A phenylalanine on one of the target's helices lay at the centre of this site, with two tryptophans and several basic residues on the surrounding surface. The target was a DUF1768 domain-containing protein from Aeromonas, possibly one domain of it, and the binder was an 80-residue minibinder. All structures and outcomes here are model predictions, and experiments might show otherwise.

Target sequence: MATITNENFVLFWKSDSIYSNWHTRNCSFIWRGIRFFNSEAALMYAKAEFFGDRAVMEKVLKNQNPFVVKGLGRDVTPFVDAQWSAARYQLMVEILIEKFSQNKHLLEELLATGTRTLVEASPVDKIWGVGLAPENPLAQDPSKWRGQNLLGKALMEVRIALLKKV

Starting binder sequence: DVEELIKLMEKYYKLMKKKRRRKRDGDDDDSSSSSELDSEIKKTYKKIYSLASKLFKDPNNDAVFDELEDYFFKYFFDLQ

This is the structural model for those sequences.
């Protein structure tokens, strides 16, 4: 199951979910004058640009598959973790505003989540996700999360911002 | 080509597991066999990206991406 929805939560993980950075199907958008086909590619381009790595910027634009761009993001040089950690959340919000505002079907689904808590239930990602799989009941208990859920937070912020424009 | 990529990911996982065991068992990193392990890890990593780049430029390969995603999280995921 890629997505679990109940009264209080939307738990998502992997590319089948429209909320995943790895979702590529029918979700292209323009950000900073560039067409991206998924938010992972946009974020890895942003990371490369943030640190001035033009070679990685160009490689991302030539192949935006999430698997490929995730690896390209590891190649960004120079890299200073504290600087990226301070910048990545707001960049994600900017990117997701464009993804969801430029794709009506995605915006309609995002707004339909109402006031539910959006959770990236990734067992492996403790920064963007909660460090717990969707099937783990602790993923529905924020006091037990093992990660920051920055992607869920960004999506909820985008939901509020785009609802105000409707 | 999908099977080759999966085999490379499995090879990478085994190499990284071997590197962790040598560190845990107290072997120092100065030996030429440790340098050869690091070189093989780097070569395998580059082969993975080269093949992935080729596979995912072909628009007819989008359907195989979902199949590969589970192997990526099992063998190759890096949180950085």
């Amino acid at each position: 199951m890629a997505t679990i929805t109940n009264e209080n939560f939307v738990l998502f993980w992997k590319s089948d979910s429209i909320y995943s950075n790895w979702h590529t199907r029918n979700c292209s958008f323009i950000w900073r004058g560039i067409r991206f086909f998924n938010s992972e590619a946009a974020l890895m381009y942003a990371k490369a640009e943030f640190f001035g790595d033009r070679a990685v910027m160009e490689k991302v634009l030539k192949n935006q598959n999430p698997f490929v761009v995730k690896g390209l993001g590891r190649d960004v040089t120079p890299f200073v973790d504290a600087q990226w950690s301070a910048a990545r959340y707001q960049l994600m919000v900017e990117i997701l505003i464009e993804k969801f505002s430029q794709n009506k079907h995605l915006l309609e689904e995002l707004l339909a989540t109402g006031t539910r808590t959006l959770v990236e239930a990734s067992p492996v990602d403790k920064i963007w996700g909660v460090g717990l799989a969707p099937e783990n009941p602790l993923a529905q208990d924020p006091s037990k999360w093992r990660g920051q859920n920055l992607l869920g937070k960004a999506l909820m912020e985008v939901r509020i911002a785009l609802l105000k424009k409707v | 080509d999908v099977e080759e990529l999966i085999k490379l990911m499995e090879k990478y996982y085994k190499l990284m597991k071997k590197k962790r065991r040598r560190k845990r068992d107290g072997d120092d990193d100065d030996s030429s066999s440790s340098s050869e392990l690091d070189s093989e890890i780097k070569k395998t990593y580059k082969k993975i990206y080269s093949l992935a780049s080729k596979l995912f430029k072909d628009p007819n390969n989008d359907a195989v991406f979902d199949e590969l995603e589970d192997y990526f999280f099992k063998y190759f995921f890096d949180l950085q």

In the starting design, which served as the first lead, that phenylalanine, target F67, was surrounded by binder M9 from helix 1, I48, A52 and F56 from helix 2, and F72 from helix 3. Helix 3 also reached the target loop residues W13, K14, S15, W22 and R25. Each candidate was made from the current lead and compared with it.

## Candidate 1

F65K, E69K and L79F together scored below the lead. In helix 3, binder F65 had packed against target W22, N65 and P66, while E69 had hydrogen-bonded to target S15. Loop residue L79 had only grazed target V124. The mutant could not be placed reliably. Two new positive charges near target K14 may have been unfavorable, but no mutation was isolated.

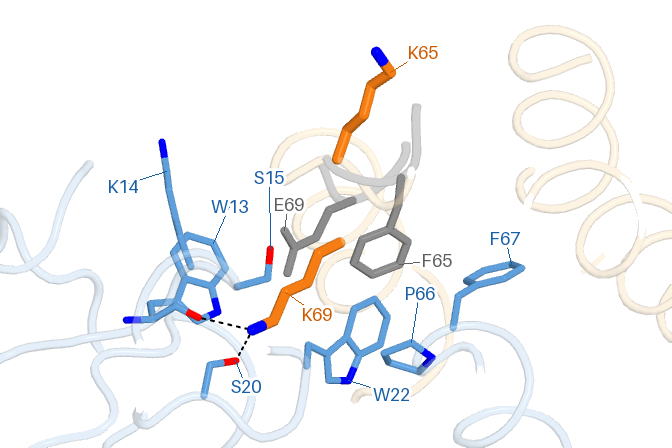
Binder mutations E69K and F65K near target K14, S15, W22 and P66, with old side chains gray, new ones orange and target residues blue. Only one of the repeated predictions is pictured each time, with dashes for its possible hydrogen bonds; the discussion ignores those that don't recur across predictions.

## Candidate 2

E69R alone scored below the lead. The binder's glutamate had rested against target K14 and W22 and hydrogen-bonded to both the backbone and side chain of S15. With arginine, the binding mode became uncertain, plausibly because a hydrogen-bond acceptor had given way to a bulky cation beside a lysine.

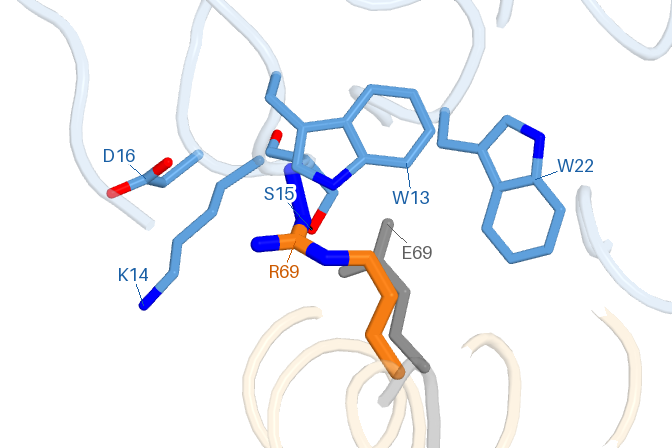
Binder mutation E69R with target K14, S15, D16 and W22.

## Candidate 3

Q80N scored level with the lead and was not kept. The binder's terminal glutamine had brushed target K47, and asparagine made similarly faint contact with target M44, K47, K70, F79 and W84. Neither amide appeared to contribute much.

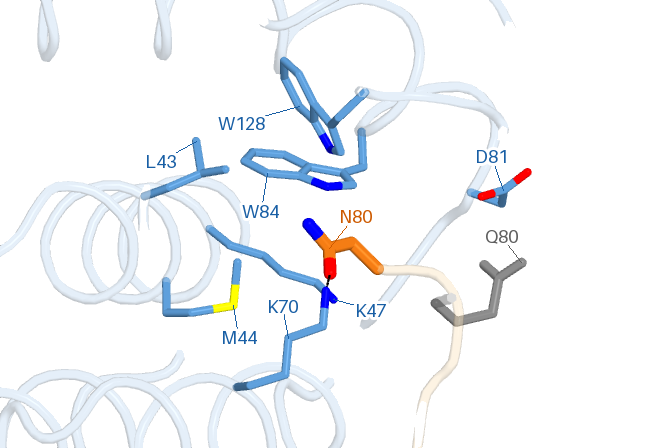
Binder mutation Q80N with target M44, K47, K70 and W84.

## Candidate 4

With F65Y, D70E and F73H in helix 3, the binder scored below the lead, and no dependable complex emerged. Binder D70 had formed a salt bridge with target K14, and F73 had packed against target W13 and V124. Making two aromatic contacts more polar and lengthening the acid could each have contributed.

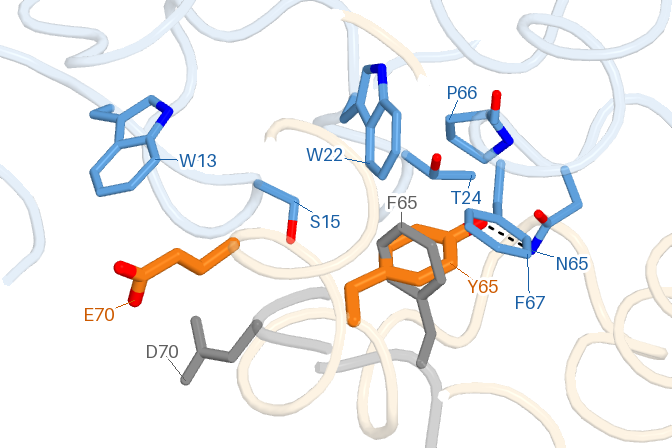
Binder mutations F65Y and D70E with target W13, S15, W22 and P66.

## Candidate 5

The combination of F65L, E69V and D78E scored below the lead. It removed the ring that lay against target W22 and the carboxylate that engaged target S15, and lengthened the loop acid paired with target R74. The model found no convincing arrangement. Valine cannot form side-chain hydrogen bonds, though that was only one possible cause.

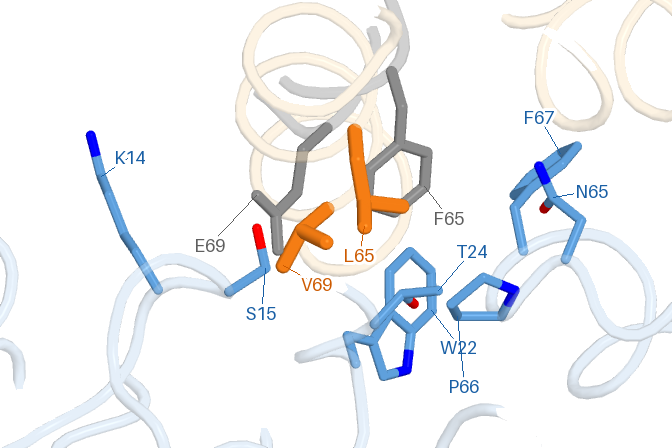
Binder mutations F65L and E69V with target S15, W22, N65 and P66.

## Candidate 6

D66Y left the score about the same, so the lead stood. This helix 3 position traded a salt bridge with target R25 for packing against target S15 and D16. Either the two interactions were of similar value or neither mattered greatly.

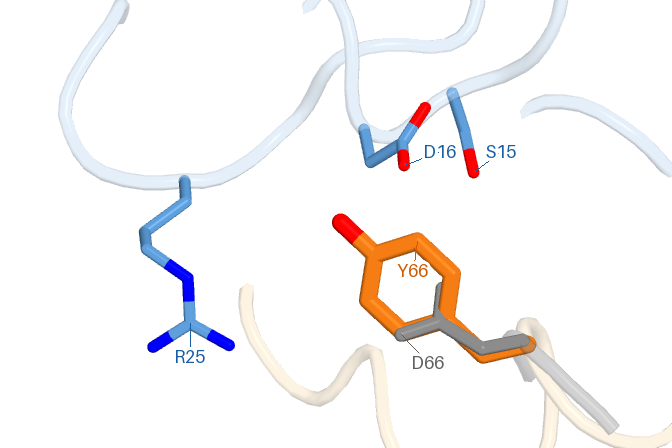
Binder mutation D66Y with target S15, D16 and R25.

## Candidate 7

F76W scored on a par with the lead and was set aside. Tryptophan, late in helix 3, preserved the backbone hydrogen bond to target R74 and added packing against target F67, G71 and R74. Binder F65 meanwhile lost contact with target P66. The larger ring brought no net predicted benefit.

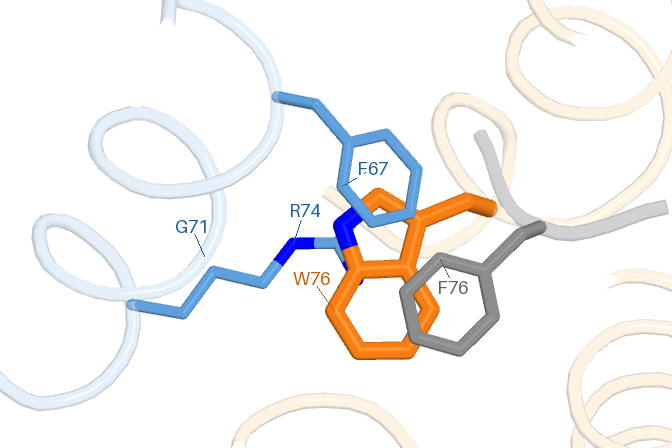
Binder mutation F76W with target F67, G71 and R74.

## Candidate 8

At the same position, F76M scored above the lead and replaced it. The backbone hydrogen bond to target R74 disappeared, and methionine made only slight contact with that residue. A flexible side chain may have fitted more easily than either ring, but the contacts did not explain the gain.

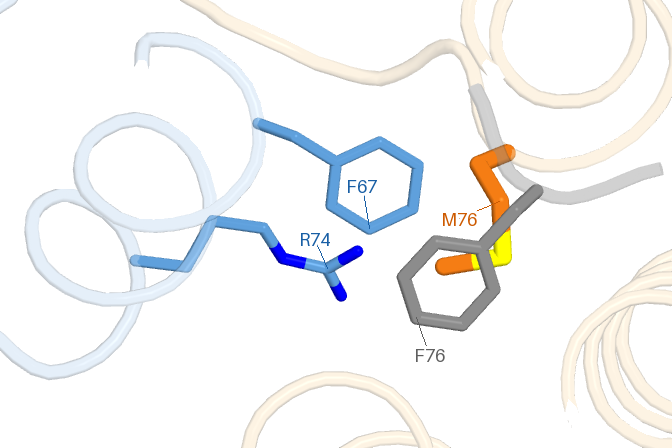
Binder mutation F76M with target F67 and R74.

## Candidate 9

Three helix 2 mutations, K46L, A52I and F56L, scored about even with the current lead and were not retained. Position 46 had no stable target contact either way, and I52 packed against target F67 as alanine had. L56 kept target N65 but lost V68. Elsewhere, binder F65 shifted from target W22 and P66 to F67, binder F73 gained W22, and binder M9 lost F67. Packing seemed to have been redistributed without improving.

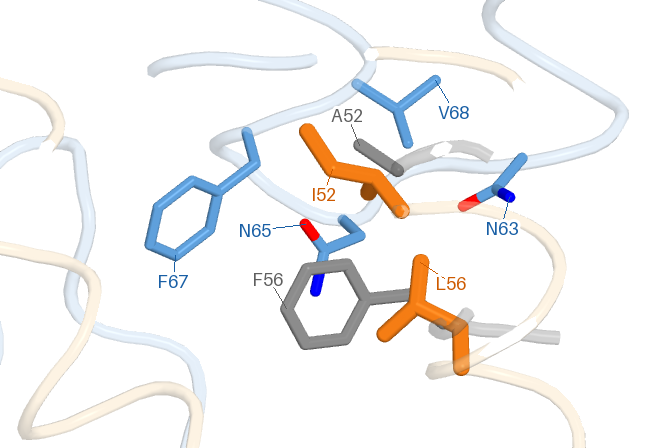
Binder mutations F56L and A52I with target N65, F67 and V68.

## Candidate 10

F73K scored below the current lead. The binder's phenylalanine had packed against target W13 and K14. Lysine lay against target W13 and W22 and hydrogen-bonded to the W13 backbone. That bond apparently did not compensate for losing the ring or for bringing a positive charge near target K14.

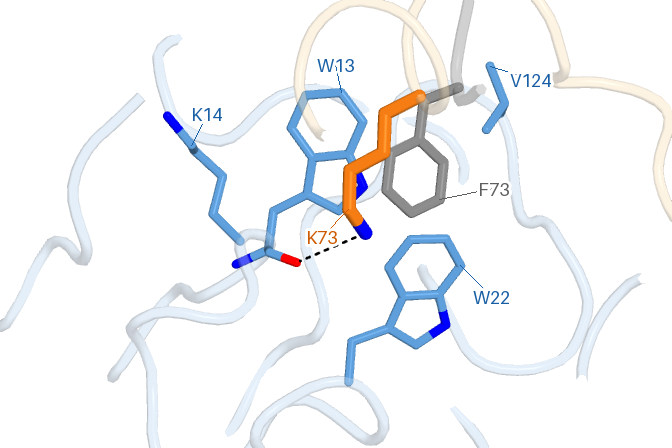
Binder mutation F73K with target W13, K14, W22 and V124.

## Candidate 11

Shortening a binder acid with E69D gave a score below the current lead. Glutamate had hydrogen-bonded to target S15 and packed against K14, S15 and W22, whereas the aspartate variant had no well-defined placement. Charge was conserved, so reach was probably important too.

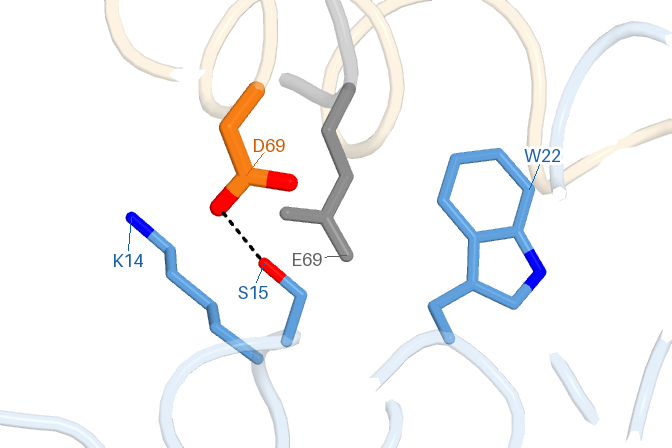
Binder mutation E69D with target K14, S15 and W22.

## Candidate 12

K57S, in helix 2, scored above the current lead and was carried forward alongside F76M. Lysine and serine each only skimmed target N63, and binder D66 now sat close to the like-charged target D16. Neither observation accounted for the improvement, although removing a positive charge might have suited this rather basic site.

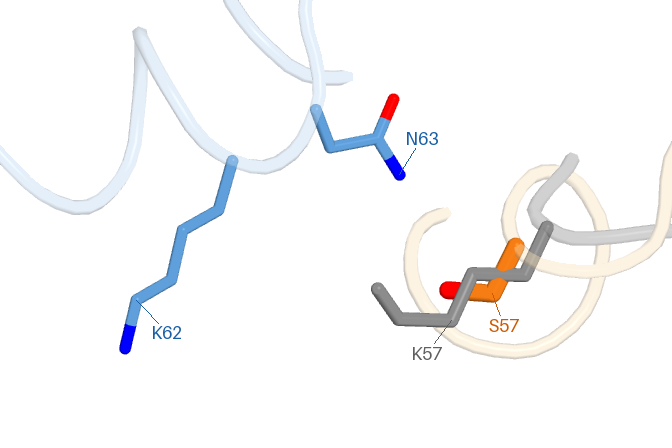
Binder mutation K57S with target K62 and N63.

## Candidate 13

Tested in the new background, E69D scored far below the current lead. Replacing the glutamate that engaged target K14, S15 and W22 again left the complex uncertain. This supported the inference that the carboxylate needed its full length to reach S15.

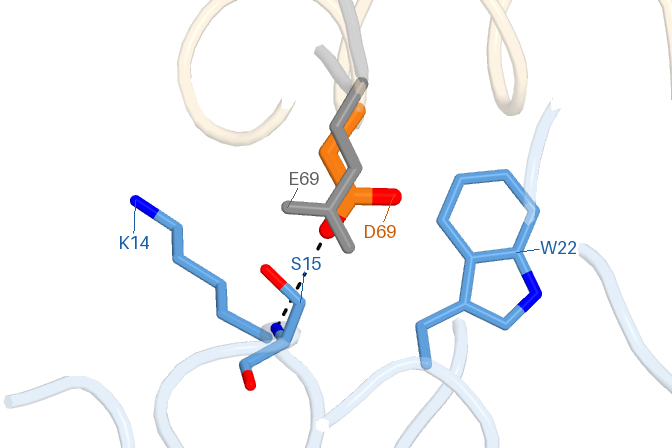
Binder mutation E69D beside target K14, S15 and W22.

## Candidate 14

D66Y, also repeated, scored much like the current lead and was not adopted. Tyrosine removed the acid next to target D16 but made only marginal contact with target S15, against which binder F65 now packed. The like-charge pairing had probably cost little.

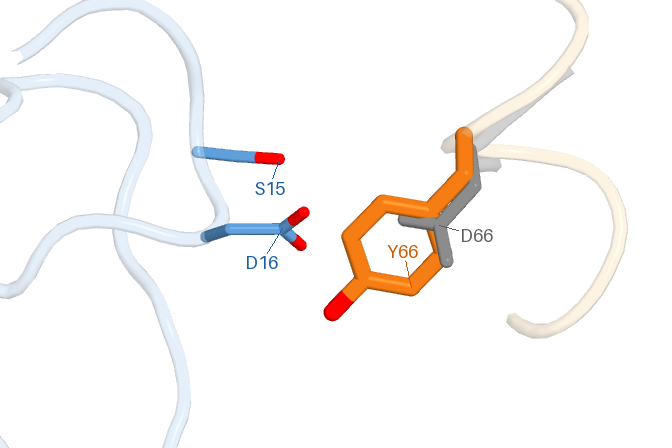
Binder mutation D66Y with target S15 and D16.

## Candidate 15

With F72K, the score fell far below that of the current lead. This helix 3 phenylalanine had packed against target W22, F67 and K70, linking loop and helix. The lysine variant could not be positioned with confidence, probably because it put a charge between two aromatic rings and beside another lysine.

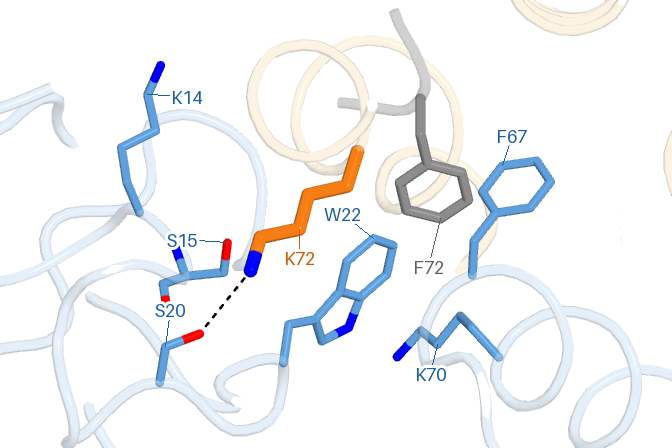
Binder mutation F72K with target W22, F67 and K70.

## Candidate 16

F56L, D66Y and D78M together scored far above the current lead and were all kept. L56 maintained packing against target N65, F67 and V68. Y66 left target D16 to pack against R25, while M78 exchanged a salt bridge with target R74 for nonpolar contact with P123 and V124.

Other binder residues adjusted. D62 gained a salt bridge with target R25, F65 packed against S15, and Y45 hydrogen-bonded to R74 instead of the G71 backbone. Binder M9 lost target F67, and Y12 lost a hydrogen bond to R74. D66Y alone had been neutral, as had an earlier set containing F56L. D78M was therefore a plausible contributor, but it was never tested alone, and the mutations may have acted jointly.

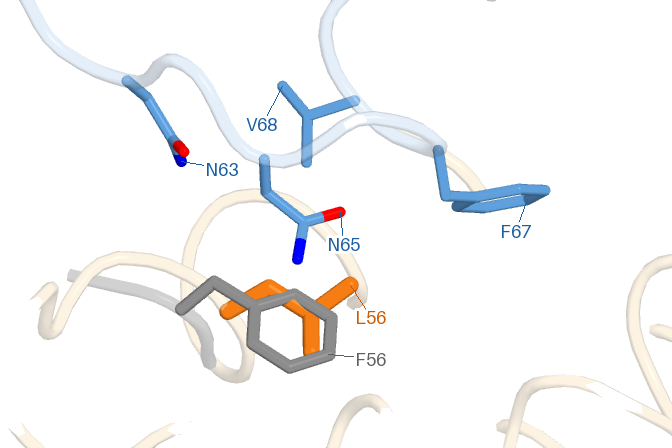
Binder mutation F56L with target N63, N65, F67 and V68.

## The final design

Candidate 16 was the best overall. It carried F56L, K57S, D66Y, F76M and D78M, scored far above the starting design, and had a confidently predicted interface.

Final binder sequence: DVEELIKLMEKYYKLMKKKRRRKRDGDDDDSSSSSELDSEIKKTYKKIYSLASKLLSDPNNDAVFYELEDYFFKYMFMLQ

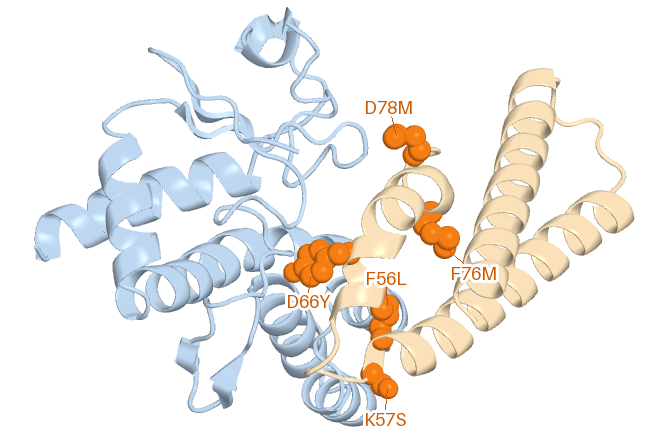
The final complex, with the target pale blue, the binder pale orange and side chains that differ from the start shown as orange spheres.

The predictions favored a nonpolar enclosure for target F67, supplied by binder I48, Y49, A52, L56, F72, M76 and F77, with aromatic rings at binder positions 65, 72, 73 and 77 against target W22. Evidence was clearest for F72 and F73, since F65 was changed only in combinations. Methionine was preferred to either ring tried at binder position 76, and serine to lysine at 57. The best design also placed M78 against target P123 and V124.

Among polar contacts, the predictions favored a full-length glutamate at binder position 69, hydrogen-bonded to target S15. Binder D70 and D62 paired with target K14 and R25, and Y45 with R74, though none was tested singly. Binder positions 66 and 80 tolerated the substitutions tried. The changes to avoid, on these predictions, were shortening E69 and placing positive charge at binder positions 69, 72 or 73.